A tryptophan lies in the helical part of the binding site on the target, a DUF309 domain-containing protein from Cystobacterineae. It shares the site with histidines, other nonpolar side chains and many charged residues.

The target sequence was: MSEQRGIAGDTDADFLTAVEAATWPGERFRHREHLRLAWLCLRAEGFERGLSRLRGLIRGYAMALGATGKYHETMTRGWAELVQGAMDAAPGSESLDALLEASPELADARLLASHYQKATLDSAEARAGWVAPDLKPLRQGREVR

The starting design, a 63-residue minibinder, was: MKILTDREELAKYASPEELAELREVQRRFNASGGSEAEEDAVYEVADRLGLDAQYYIYMSPLD

Co-folded model of the target and the binder:
Amino acid sequence: MSEQRGIAGDTDADFLTAVEAATWPGERFRHREHLRLAWLCLRAEGFERGLSRLRGLIRGYAMALGATGKYHETMTRGWAELVQGAMDAAPGSESLDALLEASPELADARLLASHYQKATLDSAEARAGWVAPDLKPLRQGREVR
Amino acid sequence: MKILTDREELAKYASPEELAELREVQRRFNASGGSEAEEDAVYEVADRLGLDAQYYIYMSPLD
């Protein structure tokens, strides 16, 4: 049984509100929560507007927790690209769990890194801005190289 | 918290024993397919070492 301990019974609206207000506990913000946030933003507003909101939420949350220097633009957008690709492949998914069931590879936090040479993803350029993958595309037909 | 992306820099920062501990929890996390319990273990070890846990969840300078 893998039920997450912490904020039991929360809705997606409660999760978003807590992230925006930085009241979601940092120790409960792991990979699944990153995926949840990305999925909610993208499904509500589409890729471009959703990514813009996601970027703002992650930066604001990190700032409130004293972790501003951890922000990584290429990782933020890279995960959004992967989540969007999974949404496109399973357009009937109505929950994060349904999306993850259809695309279980998203649960592997190392998935994004497999699309990049390590030096590329570790670079200051990739942290500060978008760098396209150099090993394999994140999703078909949407990447700018 | 420190984000150390260079293997040589990390080896100067932490003992071989500490690095082995971090590598082991990373390995277990990866083998579990990203289980929450093993993710928490990576965070616990990295936090104890003063390292940014998120980096070792998403990237692996020790592999």

All structures and binding effects described here are a prediction model's estimates, presumably sensible but never measured.

In the starting complex, Y58 on helix 4 of the binder lay against target H31, M75, W79 and A109, and hydrogen-bonded to H31 and H34. The binder's helix 3 met target R30, while its helix 2 met target A109 and R110. Each candidate was made by mutating the running best binder, initially the starting design.

## Candidate 1: N30→Q

The mutation N30→Q, in helix 2, was predicted to impair binding severely. Binder N30 had rested against target R110 and hydrogen-bonded to it, whereas the variant could not be placed reliably. Glutamine keeps the amide but adds a methylene, and that extra reach may have been awkward in this background.

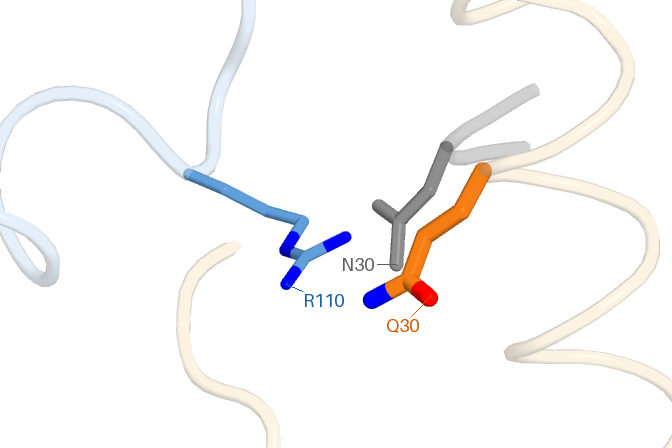
N30→Q beside target R110, with the old side chain in gray, the new one in orange and target residues in blue. Here and below, any dashes link polar atoms that lie close in one sampled model; the discussion ignores those that don't recur across predictions.

## Candidate 2: M59→W

M59→W, in the binder's C-terminal loop, was computed to be strongly unfavorable. The methionine had nestled against target L121 and D122, and with tryptophan no dependable binding mode emerged. A rigid double ring probably could not follow a surface that accommodated a slim, flexible chain.

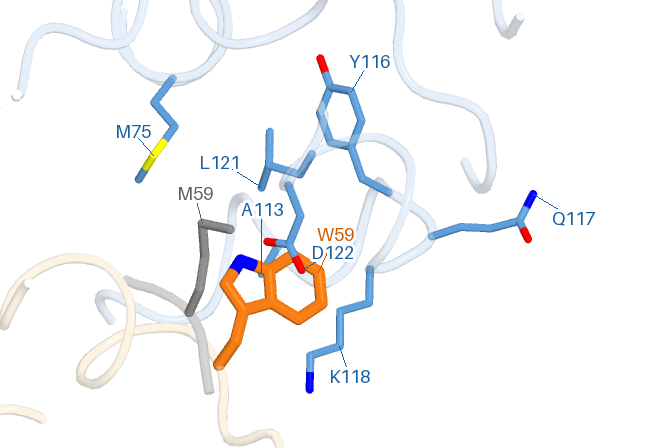
M59→W with target residues including M75, K118, L121 and D122.

## Candidate 3: M59→Y

At the same position, M59→Y underperformed the running best by a wide margin in silico. The methionine's fit against target L121 and D122 gave way to an uncertain arrangement of the chains. Together with the tryptophan result, this suggested little tolerance for large aromatic groups here.

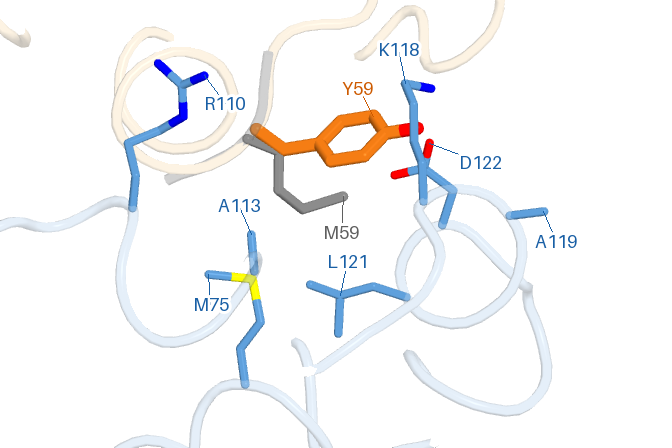
M59→Y laid onto the earlier pose, near target A113, K118, L121 and D122.

## Candidate 4: E39→G

In helix 3, E39→G was predicted to destabilize the complex greatly. The glutamate had run alongside target R30 and hydrogen-bonded to the backbone of target H31, but the variant's position was unresolved. Glycine has no side chain for either role and tends to loosen helices, so both effects may have contributed.

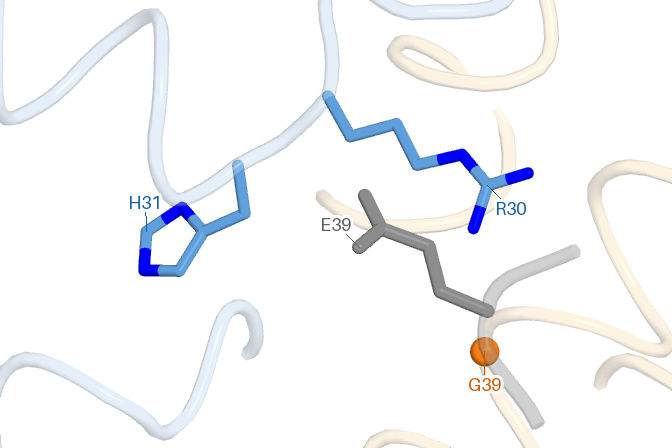
E39→G with target R30 and H31.

## Candidate 5: P61→G

P61→G, in the C-terminal loop, was computed to be unfavorable. The proline had only grazed target K118, and glycine made no lasting contact. However, the binder shifted, so that its F29 left target A109 and its N30 lost the hydrogen bond to target R110. Proline's stiff backbone may have helped to set the binder's orientation.

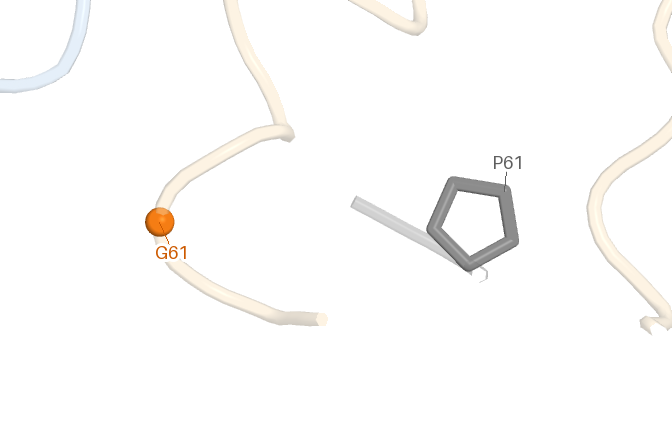
P61→G, with the old binder laid onto the new pose.

## Candidate 6: Y55→R and I57→L

Together, the helix 4 mutations Y55→R and I57→L were predicted to impair binding sharply. Binder Y55 had hydrogen-bonded to target D122, and binder I57 had brushed target A109 and R110. Although arginine can in principle pair with aspartate, no credible complex resulted. This candidate alone could not assign the loss to either mutation.

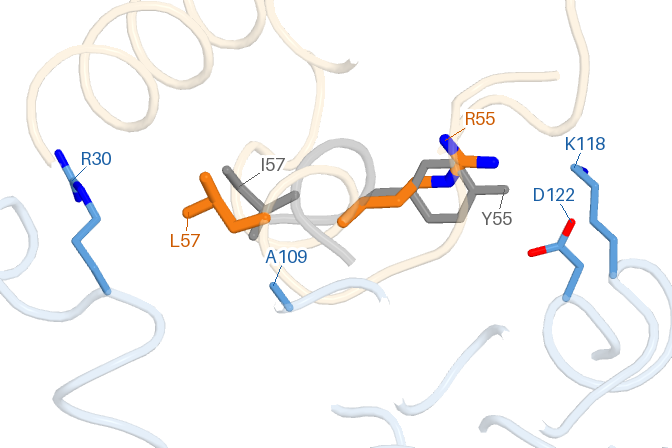
The Y55→R and I57→L variant laid onto the earlier pose, with target R30, A109, K118 and D122.

## Candidate 7: L10→Q

L10→Q, in helix 1, was computed to be roughly neutral and was not retained. Neither side chain engaged the target consistently. Elsewhere, binder N30 lost its hydrogen bond to target R110 and binder D52 its salt bridge to target K70, which suggested that these links were dispensable in this setting.

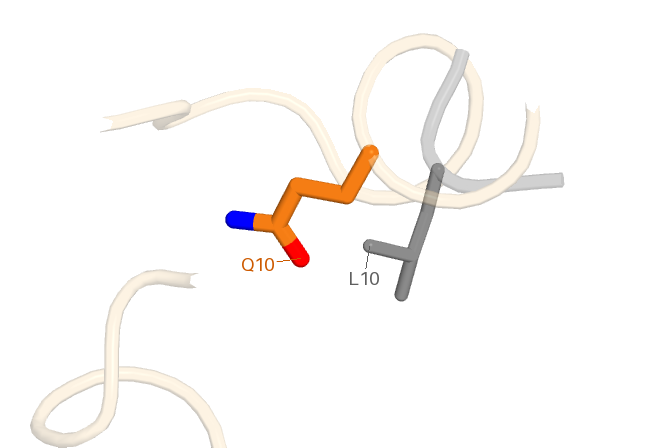
L10→Q, with the old binder superimposed on the new pose.

## Candidate 8: Y43→D and Y58→K

Combining Y43→D in helix 3 with Y58→K in helix 4 was predicted to destabilize the complex severely. Binder Y43 had leaned on target R30, while binder Y58 had joined the target's histidines to the nonpolar surface around M75 and W79. The variant had no well-defined placement. Lysine seemed a poor substitute for a ring in such surroundings, although the effects of the two mutations could not be separated.

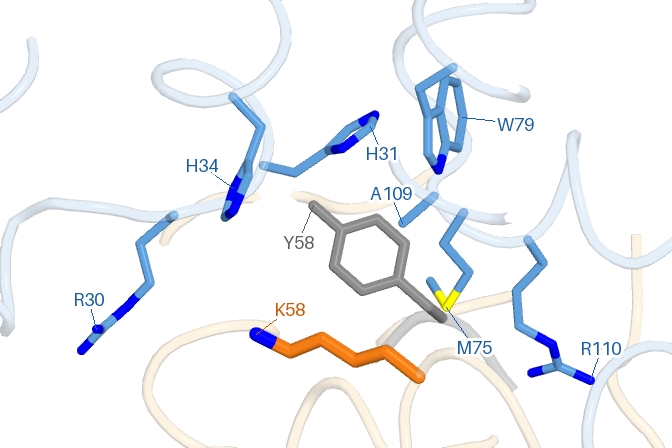
Y58→K laid onto the earlier pose, among target residues including H31, H34, M75 and W79.

## Candidate 9: N30→W and M59→K

The candidate carrying N30→W in helix 2 and M59→K in the C-terminal loop greatly underperformed in silico. It gave up both the amide bonded to target R110 and the methionine beside target L121 and D122, and could not be docked with confidence. Excess bulk at the first position, a charge beside leucine at the second, or both might have been responsible.

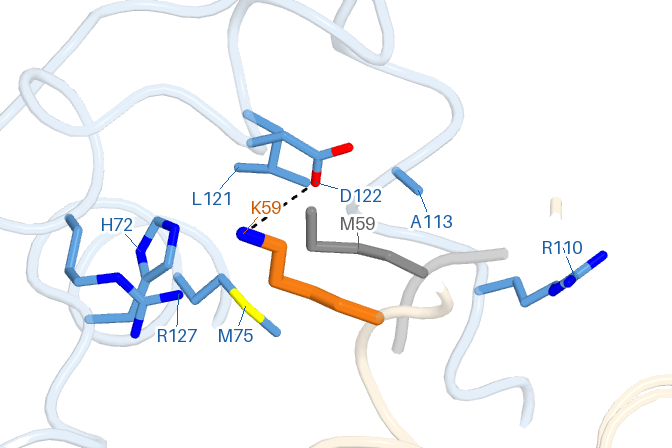
M59→K with target residues including M75, A113, L121 and D122.

## Candidate 10: Q26→D

Q26→D, in helix 2, was predicted to improve binding and was carried forward. The glutamine had no persistent partner, whereas aspartate formed a salt bridge with target R110. That arginine also gained packing from binder F29 and hydrogen bonds from the backbone of binder Y56 and I57, while losing its packing with binder N30. The new negative charge plausibly held the arginine where helices 2 and 4 could both engage it.

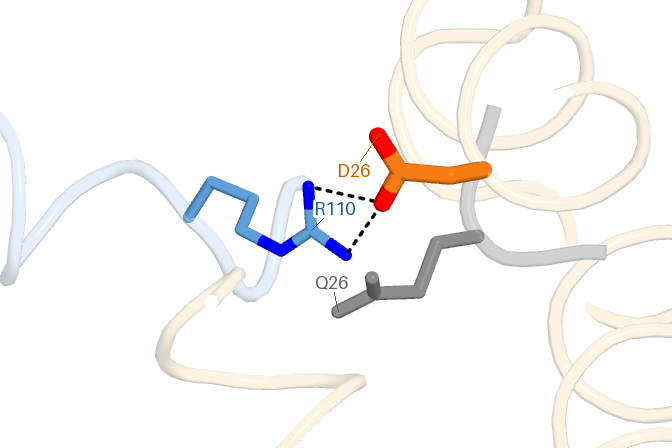
Q26→D with target R110.

## Candidate 11: I57→Y

On the new running best, I57→Y in helix 4 was computed to be highly unfavorable. The isoleucine had bonded to target R110 through its backbone, and the variant yielded no trustworthy complex. Because tyrosine offers the same backbone groups, its larger ring probably disturbed the local fit.

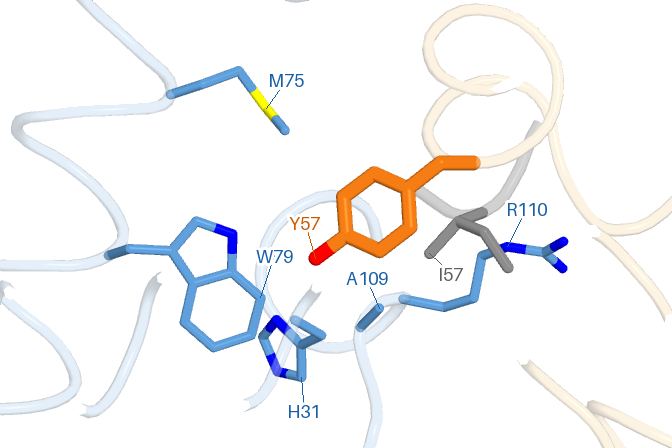
I57→Y laid onto the earlier pose, with target H31, M75, W79, A109 and R110.

## Candidate 12: N30→W and D40→G

Pairing N30→W in helix 2 with D40→G in helix 3 was predicted to impair binding drastically. Binder N30 had hydrogen-bonded to target R110, and binder D40 had formed a salt bridge with target R30. No new contacts could be assigned reliably. Tryptophan at this position had now featured in two poor predictions, but never alone, and the missing acid was an equally plausible cause here.

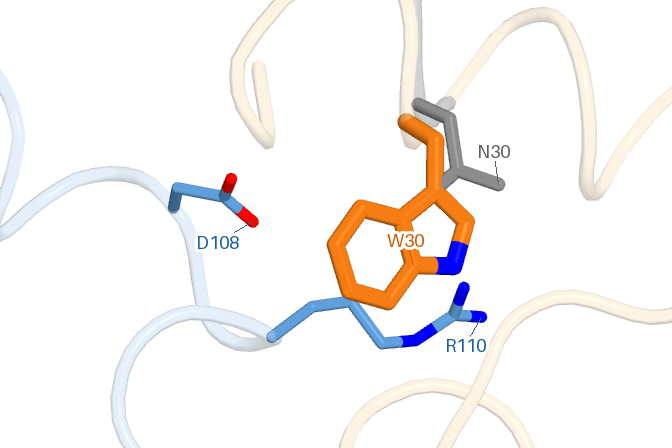
N30→W laid onto the earlier pose, beside target D108 and R110.

## Candidate 13: E39→M

With E39→M in helix 3, the binder heavily underperformed the running best in silico and had no clear docking position. Methionine might have mimicked glutamate's packing along target R30, but its sulfur is a poor acceptor for a hydrogen bond from the backbone of target H31. Side-chain length alone therefore appeared insufficient.

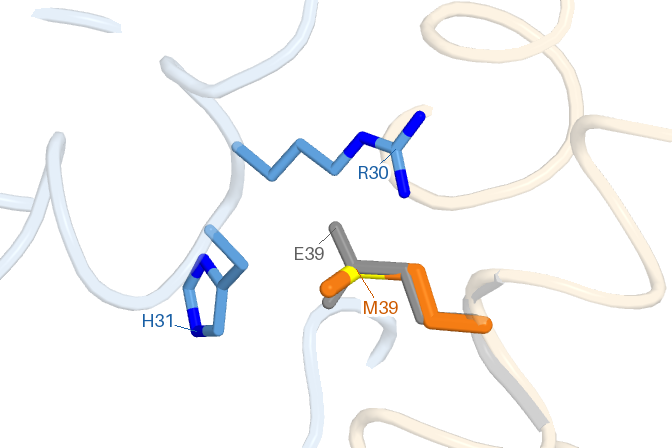
E39→M laid onto the earlier pose, with target R30 and H31.

## Candidate 14: E39→H

E39→H, at the same helix 3 position, was computed to be very unfavorable. No reliable arrangement replaced glutamate's contacts with target R30 and H31. Histidine can form hydrogen bonds, but like glycine and methionine it lacks a negative charge. All three results pointed to a need for the carboxylate at this arginine-bearing patch.

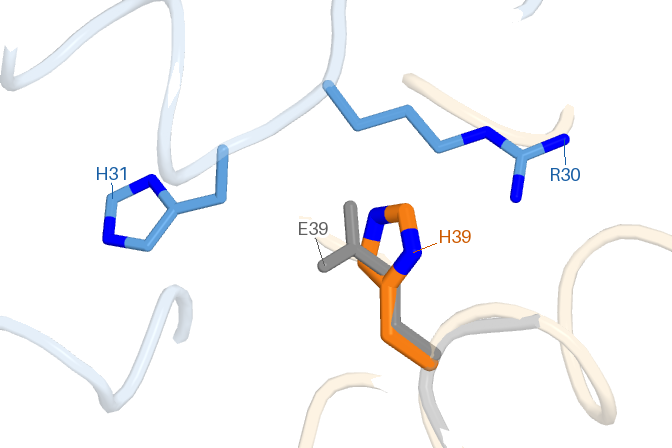
E39→H superimposed on the earlier pose, next to target R30 and H31.

## Candidate 15: G33→R

G33→R, in the loop between helices 2 and 3, was predicted to stabilize the complex and joined D26 in the running best. Glycine had scarcely reached target A107 and D108, whereas arginine lay against D108. A long, positively charged side chain presumably suited this acidic spot by spanning the gap and complementing its charge.

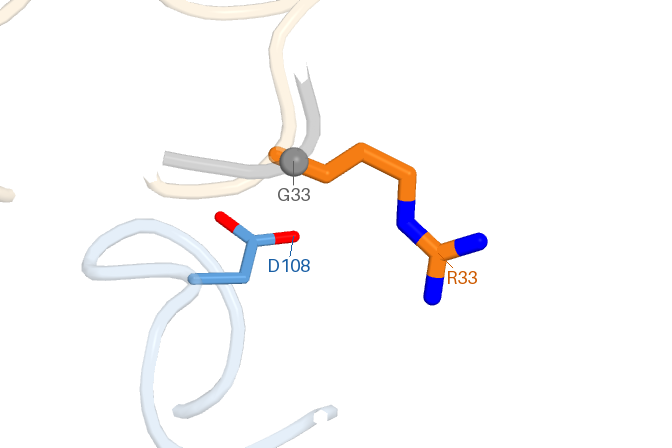
G33→R with target D108.

## Candidate 16: A14→L and N30→Q

The combination of A14→L, in the loop after helix 1, and N30→Q, in helix 2, outperformed the running best in silico, and both mutations were kept. Binder position 14 had no regular target contact before or after. Binder N30 by now only skimmed target R110, and glutamine restored a hydrogen bond to it. In addition, binder D63 settled against target K118, while binder Y55 lost its packing with target D122.

N30→Q alone had been computed to be strongly unfavorable in the starting design. Its longer reach may have become useful once the binder carried D26 and R33, but a contribution from L14 could not be excluded.

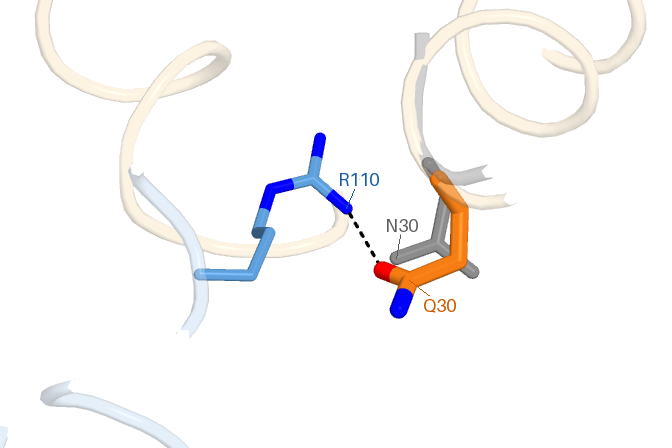
N30→Q with target R110.

## Candidate 17: E36→Q

E36→Q, in helix 3, left predicted binding essentially unchanged and was not adopted. The glutamate had lain against target R5 in a salt bridge, whereas glutamine made only glancing contact with target R32. Binder Y55 regained its packing with target D122, and binder D63 parted from target K118. The charge at this position thus seemed less important than that of binder E39.

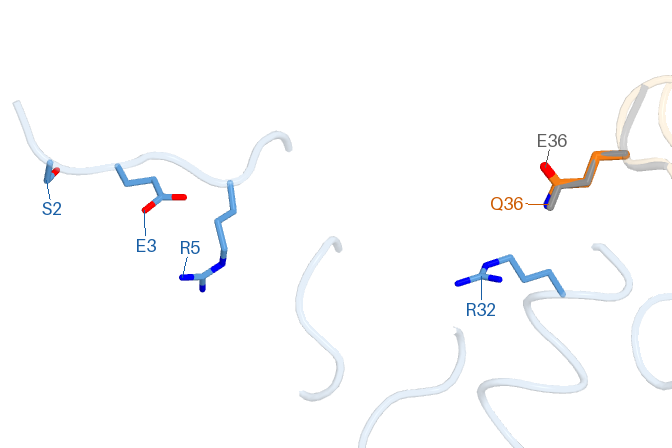
E36→Q with target S2, E3, R5 and R32.

## Candidate 18: I57→L

In helix 4, I57→L performed on a par with the running best in silico, so isoleucine stayed. Leucine preserved the backbone hydrogen bond to target R110 and added packing against target A109, while binder D63 lost contact with target K118. The position apparently accepted an aliphatic residue of similar size. This also cast suspicion on Y55→R in candidate 6, although the background had since changed.

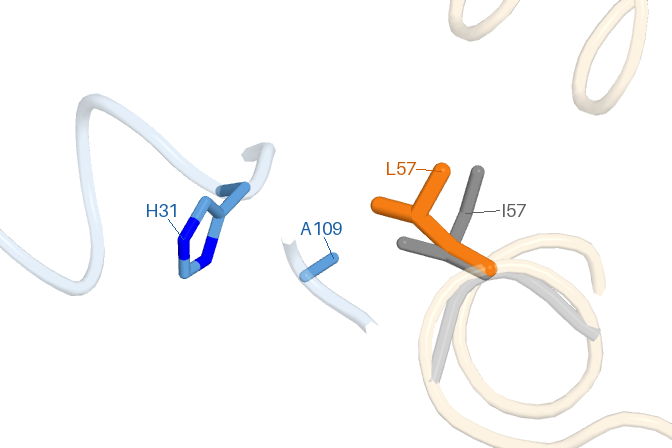
I57→L with target H31 and A109.

## Candidate 19: A53→G

A53→G, also in helix 4, was predicted neither to stabilize nor to destabilize the complex appreciably, and was not kept. Neither residue had a steady partner on the target. Binder Y55 gained packing with target D122 as binder D63 lost it with target K118, an exchange of little apparent consequence.

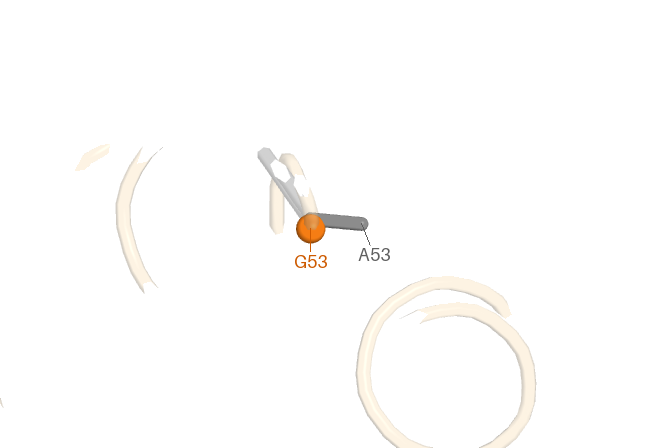
A close view of A53→G in the binder.

## What the predictions favored

The best design overall was candidate 16, which carried A14→L, Q26→D, N30→Q and G33→R. It far outperformed the starting design in silico, and its interface was predicted with confidence.

Its sequence was: MKILTDREELAKYLSPEELAELREVDRRFQASRGSEAEEDAVYEVADRLGLDAQYYIYMSPLD

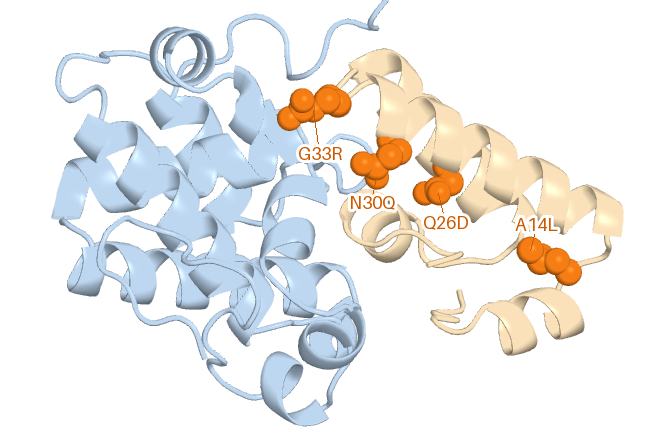
The whole final complex, with the target in pale blue, the binder in pale orange and the side chains that differ from the start as orange spheres.

The predictions favored a binder that complemented the target's charged loop residues. The clearest gains came from an aspartate at binder position 26, paired with target R110, and an arginine at position 33, which formed a salt bridge with target D108 in the final model. Target R110 was further held by the binder's F29 ring, Q30 amide and backbone at positions 56 and 57, although the preferred amide length at position 30 depended on the rest of the sequence. On helix 3, the predictions favored glutamate at position 39, reaching target R5, R30 and the H31 backbone. Binder D40 and Y43 engaged the same patch, while the charge of binder E36 was dispensable.

The best model also retained binder Y58 against the target's histidines and W79, and binder Y55 hydrogen-bonded to target K118 and D122. Like binder D40 and Y43, these tyrosines were only mutated alongside another residue, so their individual importance remained an inference. The predictions further favored a flexible, nonpolar methionine at binder position 59, isoleucine or leucine at 57, and proline over glycine at 61. They argued against large aromatic side chains at 57 or 59, and against giving up the carboxylate at 39.